A site built from beta strands and loops poses a mixed chemical problem: a binder must cover exposed hydrophobic side chains while accommodating the charges and polar backbone between them. Here that surface belongs to a DUF4313 domain-containing protein, and the binder is an antibody Fv. The structures are computed rather than measured, so read every effect on binding as a prediction.

Target: MDIKSAPFHSPFGERELTVTVCSYAQNGRLAVSLLCKEDDFWEPYAFLTVNLPREPLQANEAFIKDFDENTGLLDFVLKNQLGTLCPDRGYSGRCAYPKIAFDMEKLREFDPEGVEKYLRKVQQKKRSPKGKER

Starting design: VH: QVQLQESGPGLVKPSQTLSLTCSFSGFSLSLGGPGVGWIRQPSGKGLEWLAHISYKGKKYYNPSLKSRLTISKDTSKNQVSLKITSVTAADTAVYFCARIAEGSLILVSWGQGTLVTVSS VL: DIQMTQSTSSLSASVGDRVTITCRASQSVDFELNWYQQKPGKAVKLLIYWMNMLFSGVPSRFSGSGSGTDYTLTISSLQQEDFATYFCQQSLSLPLTFGQGTKLEIK

Modelled complex:
């Protein structure tokens, strides 16, 4: 099975990136990270999302970092239709973080197992103490 | 495939300058993204990050040693060098070089290390 | 600076055991927590990056987890070759900092 990837024109040259999906242990929120192909290996490139626990999010939404080492990654997200830019932003200290509403089916094309695990955790979290599972 | 090898003097007298060279293969600093850094470990102790240099030549130093450190690269030879001035016995350690994923600051490949002893 | 603490300096265990090594950060580093294996005279090896991502070529018996400031490396069935010292490292900010290490000794 081939791992889906997409080209990224970084400030430092061309990269071949793939997308991985998991969840933050702290609050079960969407976490997205990027791996870069190096010869026959996938290596860490950048952790795309940040966890801002006091800022509200829907299950398909996350705040991303798009500055410093992550420069150009907002464009990568939008160009590859991984999600859409929301009008509101999250804040931590002096930094502002774009909010992305991710297309979960597009993410599944890159990491089907990660997306399945994440959506299962979202369903478990919707259960109340009295609760029903859908 | 990716390989890094440290070389150094083995023994250095106090107050002298310690010069280390990292020779590597399987990647190039001319392509961007990866960097090369230096980490040391005194005998029986933990690891201490010293410095790293990006493919563009941007240099990063541990603030605790910044005034004594100089990192440089020779892209044509696939080498990165570190100098530590005014050494003392506290600089006795195994010195490692490593490839750093620049965007993530993760030490993805390491050399075997070279022991440097500072002694009269 | 972010301080990394590995409160256990050494552990003894037998082949086949499940082993847990812990690491605490002075502040949350989220996913920016990595684990390395060191054997004497050998290059240090990356095992786990971004808290729970298994590096290429690392056996699946290694896994990582964490929450808040507390992080764990787990070896599900200890093998003879796992005798080594294990270090955690935060990659959130410079200076990069490491835990003091946990030496795993096989009984």
């Amino acid at each position: 099975m081939d791992i889906k990837s997409a080209p990224f024109h970084s400030p430092f040259g061309e990269r071949e990136l793939t997308v991985t999906v998991c969840s933050y242990a702290q609050n079960g929120r969407l976490a997205v990270s990027l791996l870069c192909k190096e010869d026959d290996f996938w290596e860490p490139y950048a952790f795309l999302t940040v966890n801002l626990p006091r800022e509200p999010l829907q299950a398909n939404e996350a705040f991303i970092k798009d500055f410093d080492e992550n420069t150009g990654l907002l464009d990568f997200v939008l160009k590859n239709q991984l999600g859409t830019l929301c009008p509101d932003r999250g804040y931590s200290g002096r930094c502002a973080y774009p909010k992305i509403a991710f297309d979960m089916e597009k993410l599944r094309e890159f990491d089907p197992e990660g997306v399945e695990k994440y959506l299962r955790k979202v369903q478990q979290k919707k259960r109340s103490p009295k609760g029903k599972e859908r | 495939q990716v390989q890094l090898q440290e070389s150094g003097p083995g023994l250095v007298k106090p107050s002298q300058t310690l010069s280390l060279t990292c020779s590597f293969s399987g990647f190039s600093l001319s392509l961007g993204g990866p960097g090369v850094g230096w980490i040391r470990q005194p005998s029986g102790k933990g690891l201490e990050w010293l410095a790293h240099i990006s493919y563009k030549g941007k240099k990063y130093y541990n603030p605790s040693l910044k005034s004594r450190l100089t990192i440089s690269k020779d892209t044509s030879k696939n080498q990165v060098s570190l100098k530590i001035t005014s050494v003392t016995a506290a600089d006795t350690a195994v010195y490692f070089c490593a490839r750093i994923a620049e965007g993530s600051l993760i030490l993805v490949s390491w050399g075997q290390g070279t022991l440097v002893t500072v002694s009269s | 600076d972010i301080q990394m603490t590995q409160s256990t300096s050494s552990l003894s265990a037998s082949v086949g055991d499940r082993v847990t090594i812990t690491c605490r950060a002075s502040q949350s580093v989220d996913f920016e927590l990595n684990w390395y294996q060191q054997k004497p005279g050998k290059a240090v090896k990356l095992l786990i990056y971004w808290m729970n991502m298994l590096f290429s070529g690392v056996p699946s018996r290694f896994s990582g987890s964490g929450s808040g400031t507390d992080y764990t490396l787990t070896i599900s069935s200890l093998q003879q070759e796992d005798f080594a010292t294990y270090f955690c490292q935060q990659s959130l900010s410079l200076p990069l900092t490491f835990g003091q290490g946990t030496k795993l000794e096989i009984k």

HC and LC mark the antibody's heavy and light chains, and numbering runs sequentially along each chain. Each variant is compared with the working design, the best one so far.

On this prediction, HC Arg99Leu with HC Ser104Lys would make binding much weaker. Both sit in CDR-H3, where Arg99 forms a salt bridge with target Glu43 and Ser104 grazes target Pro44 and Tyr45. The variant cannot be placed reliably on the target. Lost charge pairing and crowding are both plausible causes, but the swaps cannot be judged separately.

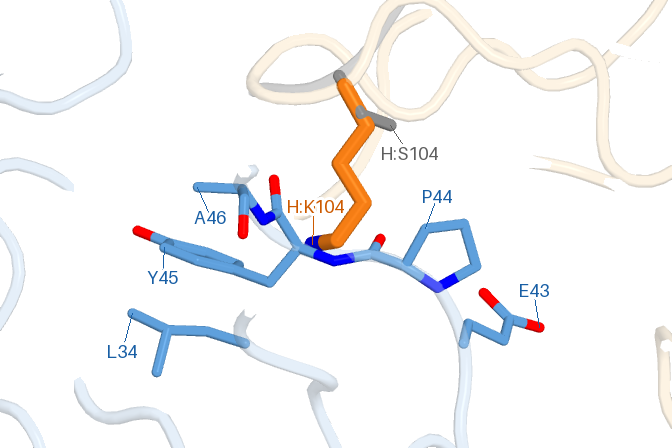
HC Ser104Lys, overlaid on the starting pose, is shown with the old side chain gray, the new one orange and target residues including Pro44 and Tyr45 blue. The close-ups each come from a single predicted structure, whose polar contacts are dashed; only those that persist from model to model count as bonds in the text.

With HC Arg99Asn alone, the complex is expected to form less readily. The short, neutral asparagine finds no stable partner, and HC Val108 leaves target Pro44. New contacts elsewhere, including a backbone hydrogen bond from HC Ser104 to target Tyr45, do not compensate, suggesting that target Glu43 needs a positive partner.

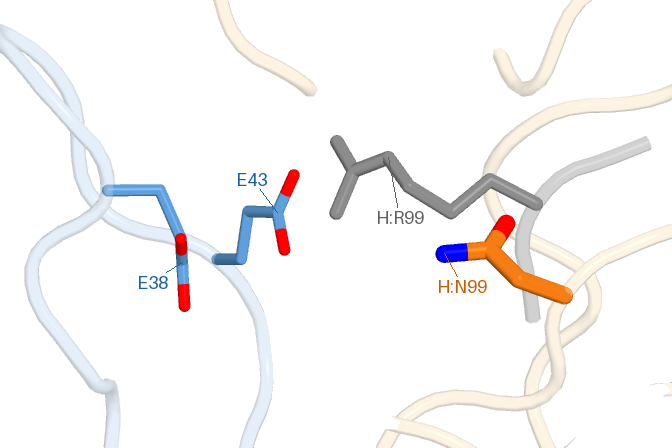
HC Arg99Asn is shown with target Glu38 and Glu43.

The HC Ile106Leu variant and the working design are predicted to bind about equally. Either isomer rests against target Pro44 from CDR-H3, so the branching seems to matter little, although HC Val108 loses its contact with that proline.

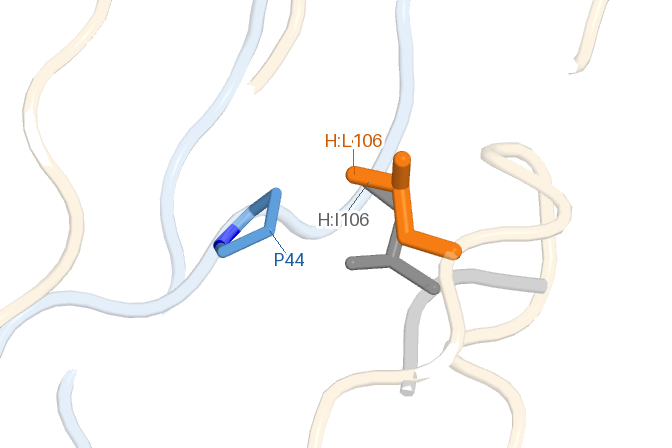
HC Ile106Leu is shown beside target Pro44.

Applied to this binder, HC Gly32Ala is predicted to be roughly neutral. This CDR-H1 residue keeps its backbone hydrogen bond to target Arg15, and the new methyl group meets target Phe12, perhaps burying too little surface to matter.

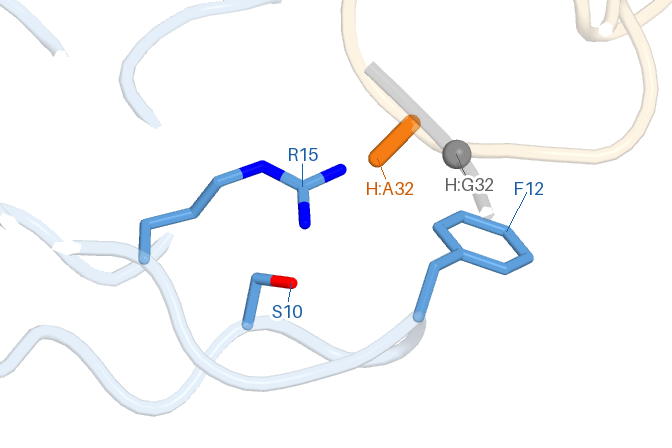
HC Gly32Ala is shown with target Ser10, Phe12 and Arg15.

In the model, HC Gly32Val with HC Ser104Ala would make binding much stronger. Valine keeps the backbone bond and nestles against target Phe12, Gly13, Arg15 and Tyr45. In CDR-H3, Ala104 and Gly103 make backbone-to-backbone hydrogen bonds with target Tyr45 and Phe47, respectively, while HC Lys58 gains a salt bridge to target Asp68. Fuller packing and pairing along a strand may both contribute, and both swaps enter the working design.

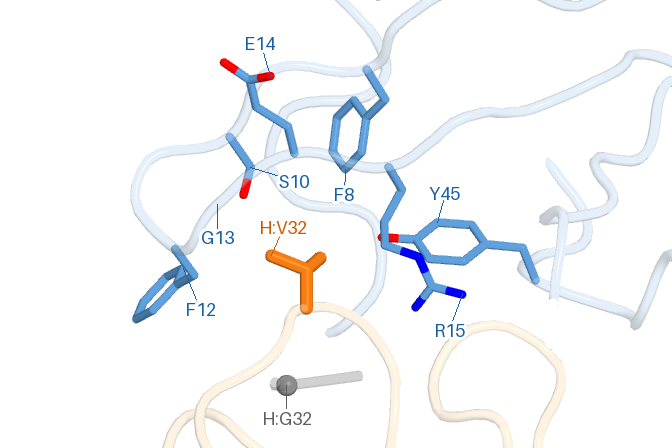
HC Gly32Val is shown among target Phe12, Gly13, Arg15 and Tyr45.

After HC Ala101Trp and HC Ala104Lys, the complex is predicted to form far less readily. Ala101 only brushes target Pro44, while Ala104 bonds to the backbone of target Tyr45. With both enlarged, no dependable binding arrangement emerges, possibly because CDR-H3 lies too close to the strand for such bulk.

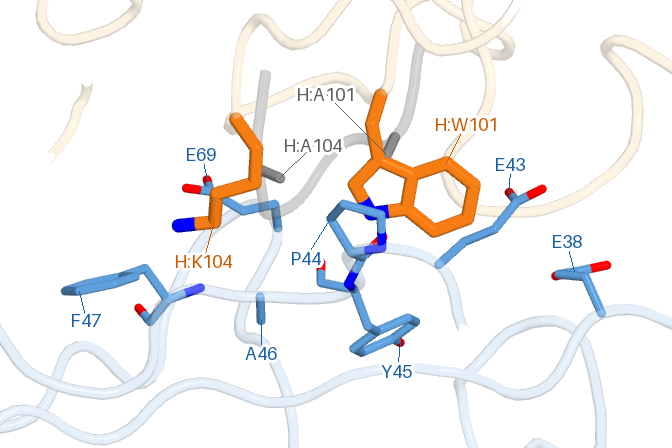
HC Ala101Trp and Ala104Lys are shown with target Glu43 through Phe47.

The variant combining HC Val32Trp and LC Glu32Trp is computed to bind more weakly than the working design. The LC tryptophan turns a glancing contact with target Phe47 into packing. The HC tryptophan still covers target Phe12, Arg15 and Tyr45 but loses the backbone bond to Arg15, and HC Gly103 loses its bond to target Phe47. The large rings may be holding the backbones apart.

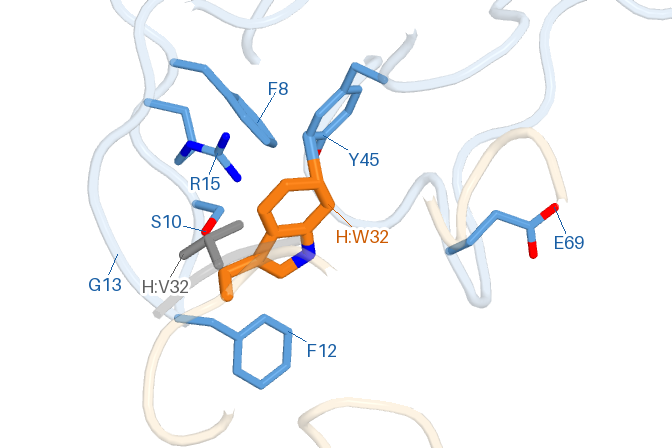
HC Val32Trp is shown with target Phe12, Arg15 and Tyr45.

In CDR-H1, HC Pro34Val is predicted to benefit binding. Both proline and valine make only marginal contact with target Arg15, but nearby HC Leu31 now leans on that arginine. Removing proline's backbone constraint may let the loop settle differently. The swap is carried forward.

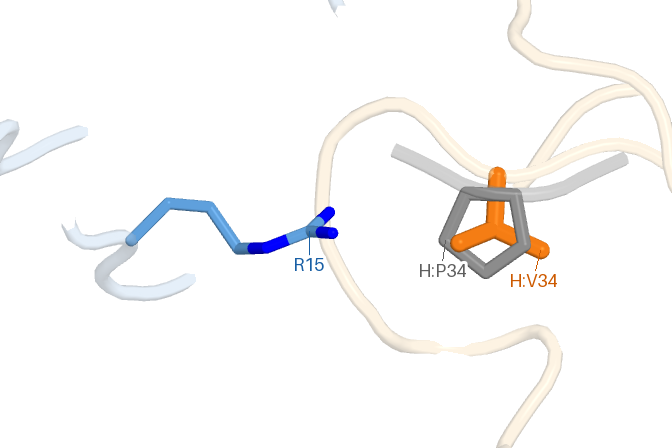
HC Pro34Val is shown near target Arg15.

On this prediction, HC Glu102Arg would make binding much weaker. The CDR-H3 glutamate hardly reaches target Glu69, whereas arginine lies against it and forms a salt bridge, which looks favorable. The bridge from HC Lys58 to target Asp68 disappears, but the contacts do not explain so large a penalty.

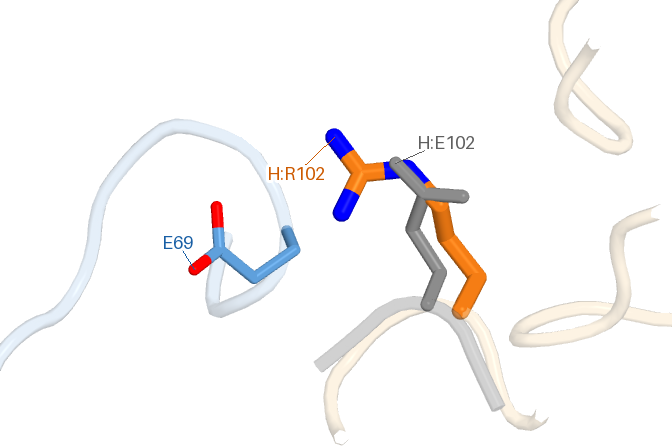
HC Glu102Arg is shown with target Glu69.

With HC Val32Pro, the complex is expected to form about as readily. Proline retains the backbone bond to target Arg15 and the packing against Phe12 and Arg15, trading target Phe8 for Gly13. Another compact nonpolar residue apparently does the same job, and valine stays.

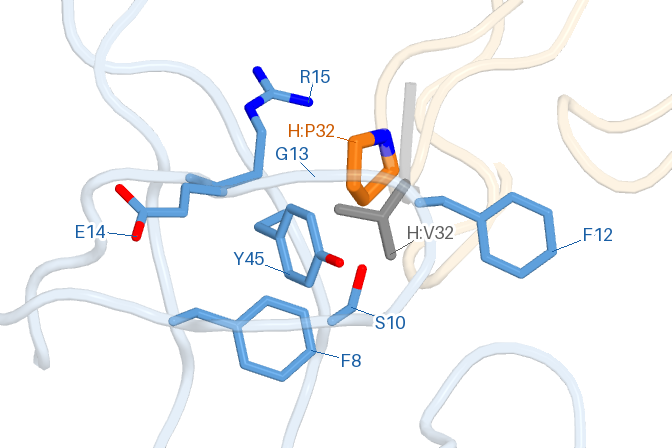
HC Val32Pro is shown among target Phe8, Phe12, Gly13 and Arg15.

The variant carrying HC Leu31Lys and LC Tyr49Thr is predicted to bind more weakly than the working design. Lysine still lies against target Arg15 and adds a salt bridge to target Glu38, but puts its positive charge close to the arginine's. In the LC framework, threonine keeps tyrosine's contact with target Pro44 but not Leu35. Repulsion, reduced hydrophobic cover or both could be responsible.

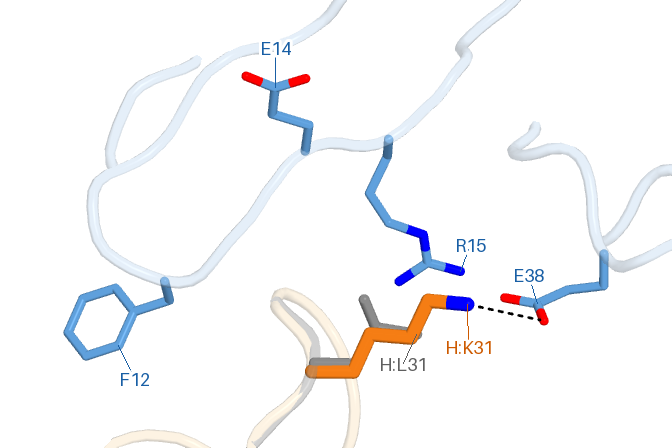
HC Leu31Lys is shown with target Arg15 and Glu38.

Applied to the working design, HC Leu31Ser is predicted to be about neutral. Serine gives up leucine's packing against target Arg15, and HC Lys58 loses its bridge to target Asp68. Neither contact seems essential, which cautions against crediting the HC Pro34Val gain to Leu31.

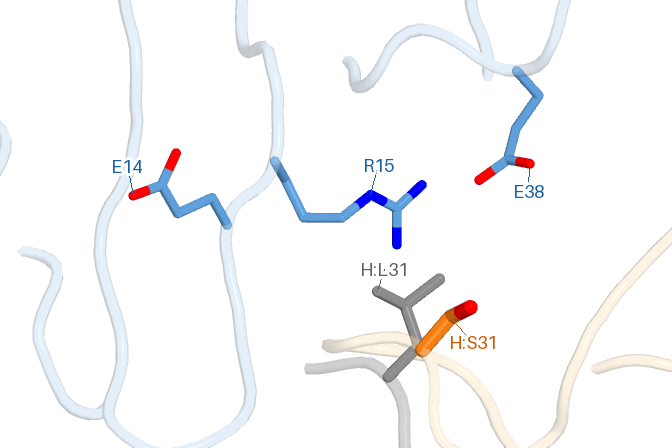
HC Leu31Ser is shown with target Glu14, Arg15 and Glu38.

As modelled, HC Lys56Gln would leave binding much the same. Both side chains reach from CDR-H2 to target Phe12, so this contact probably relies on their methylene groups more than on charge.

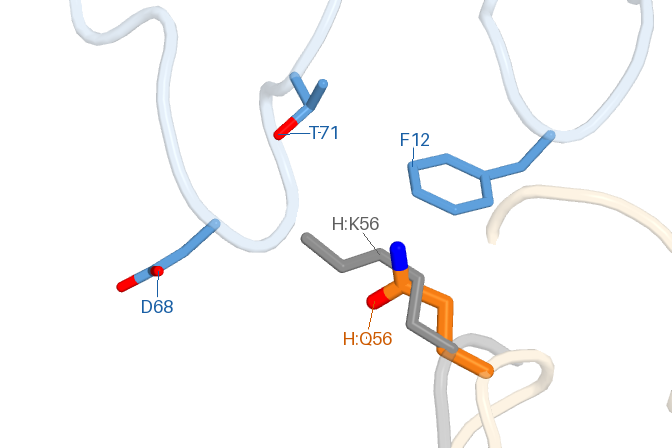
HC Lys56Gln is shown with target Phe12, Asp68 and Thr71.

After HC Val32Ile, the complex is predicted to form about as readily as before. Isoleucine preserves valine's contacts, touches target Ser10 and adds a backbone hydrogen bond with target Phe12. The extra contacts bring no clear gain, suggesting that valine already fills this spot adequately.

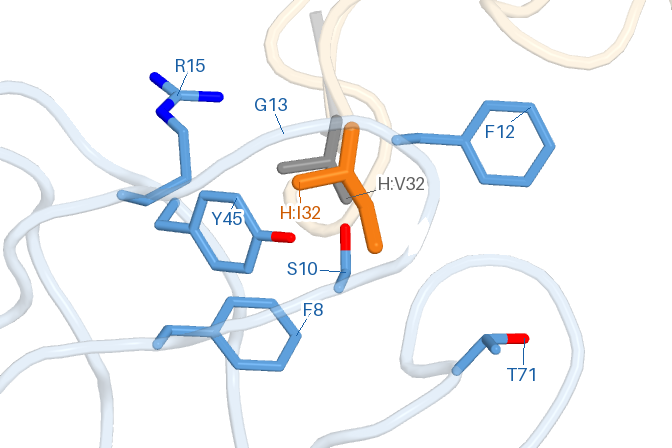
HC Val32Ile is shown among target Phe8, Ser10, Phe12 and Arg15.

The LC Phe55Arg variant is computed to bind about as well as the working design. In CDR-L2, packing against target Glu43 and Pro44 gives way to a salt bridge with Glu43. HC Arg99 switches to target Glu38, near the like charge of target Arg15. Glu43 thus exchanges one arginine for another, which may explain the even result.

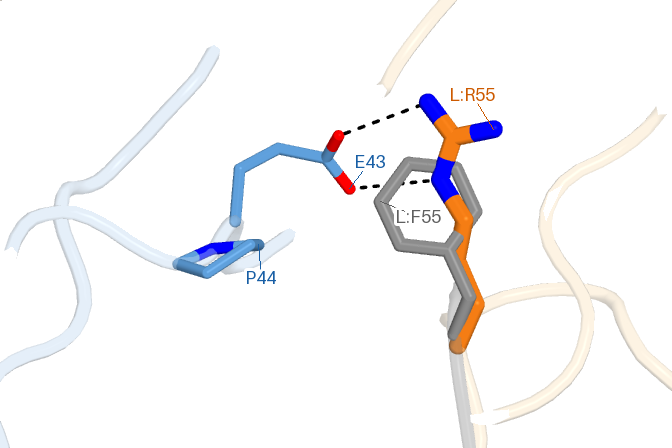
LC Phe55Arg is shown with target Glu43 and Pro44.

In CDR-L1, LC Phe31Asn is predicted to benefit binding. Phenylalanine spreads over target Cys22, Ser23, Tyr24, Ala31 and Phe47. Asparagine keeps the Tyr24 and Phe47 contacts and hydrogen bonds to the backbone of target Ser23 and Ala25, so its amide likely satisfies polar groups that a ring cannot. Hydrogen bonds also appear from LC Asp30 to target Asn51 and from HC Tyr60 to target Glu69. The swap is kept.

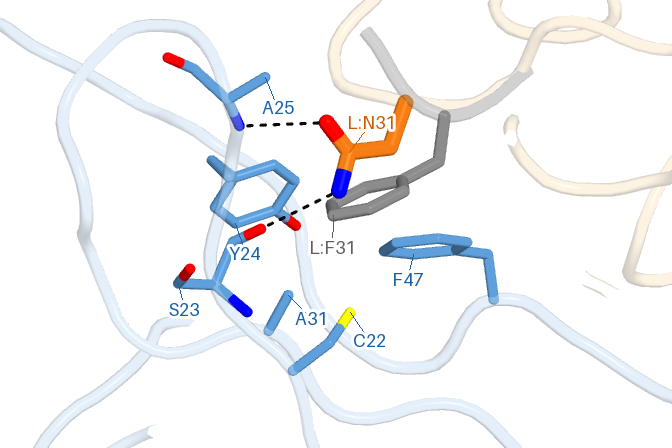
LC Phe31Asn is shown with target Ser23, Tyr24, Ala25 and Phe47.

The best design overall combines HC Gly32Val, HC Pro34Val, HC Ser104Ala and LC Phe31Asn. It is predicted to bind much more strongly than the start, with a confidently modelled interface.

Final design: VH: QVQLQESGPGLVKPSQTLSLTCSFSGFSLSLVGVGVGWIRQPSGKGLEWLAHISYKGKKYYNPSLKSRLTISKDTSKNQVSLKITSVTAADTAVYFCARIAEGALILVSWGQGTLVTVSS VL: DIQMTQSTSSLSASVGDRVTITCRASQSVDNELNWYQQKPGKAVKLLIYWMNMLFSGVPSRFSGSGSGTDYTLTISSLQQEDFATYFCQQSLSLPLTFGQGTKLEIK

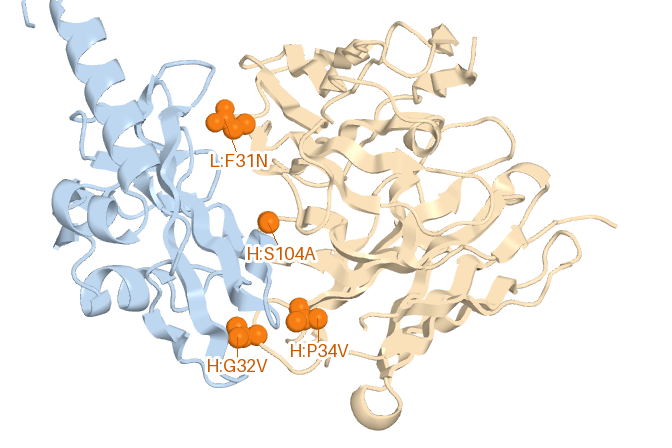
The final complex is shown with the target pale blue, the binder pale orange and the side chains changed from the start as orange spheres.

For this target, the predictions favor backbone hydrogen bonds surrounded by well-fitted packing. HC Gly103 and Ala104 pair with the strand at target Tyr45 and Phe47. HC position 32 suits valine, isoleucine or proline against target Phe12 and Arg15, with valine preferred over proline at HC position 34. LC position 31 does better with a small amide that can bond to the target backbone, and target Glu43 appears to want an arginine partner, here HC Arg99. Hydrophobic cover over target Leu35, Pro44 and Phe47 comes from HC Ile106 and Val108 together with LC Tyr49 and Trp50, though their individual worth is not established.

The predictions argue against arginine at HC position 102, despite its salt bridge. Less certainly, because those swaps come in pairs, they also disfavor bulk at HC positions 101 and 104, tryptophan at position 32 of both chains, and lysine at HC position 31 combined with a smaller side chain at LC position 49.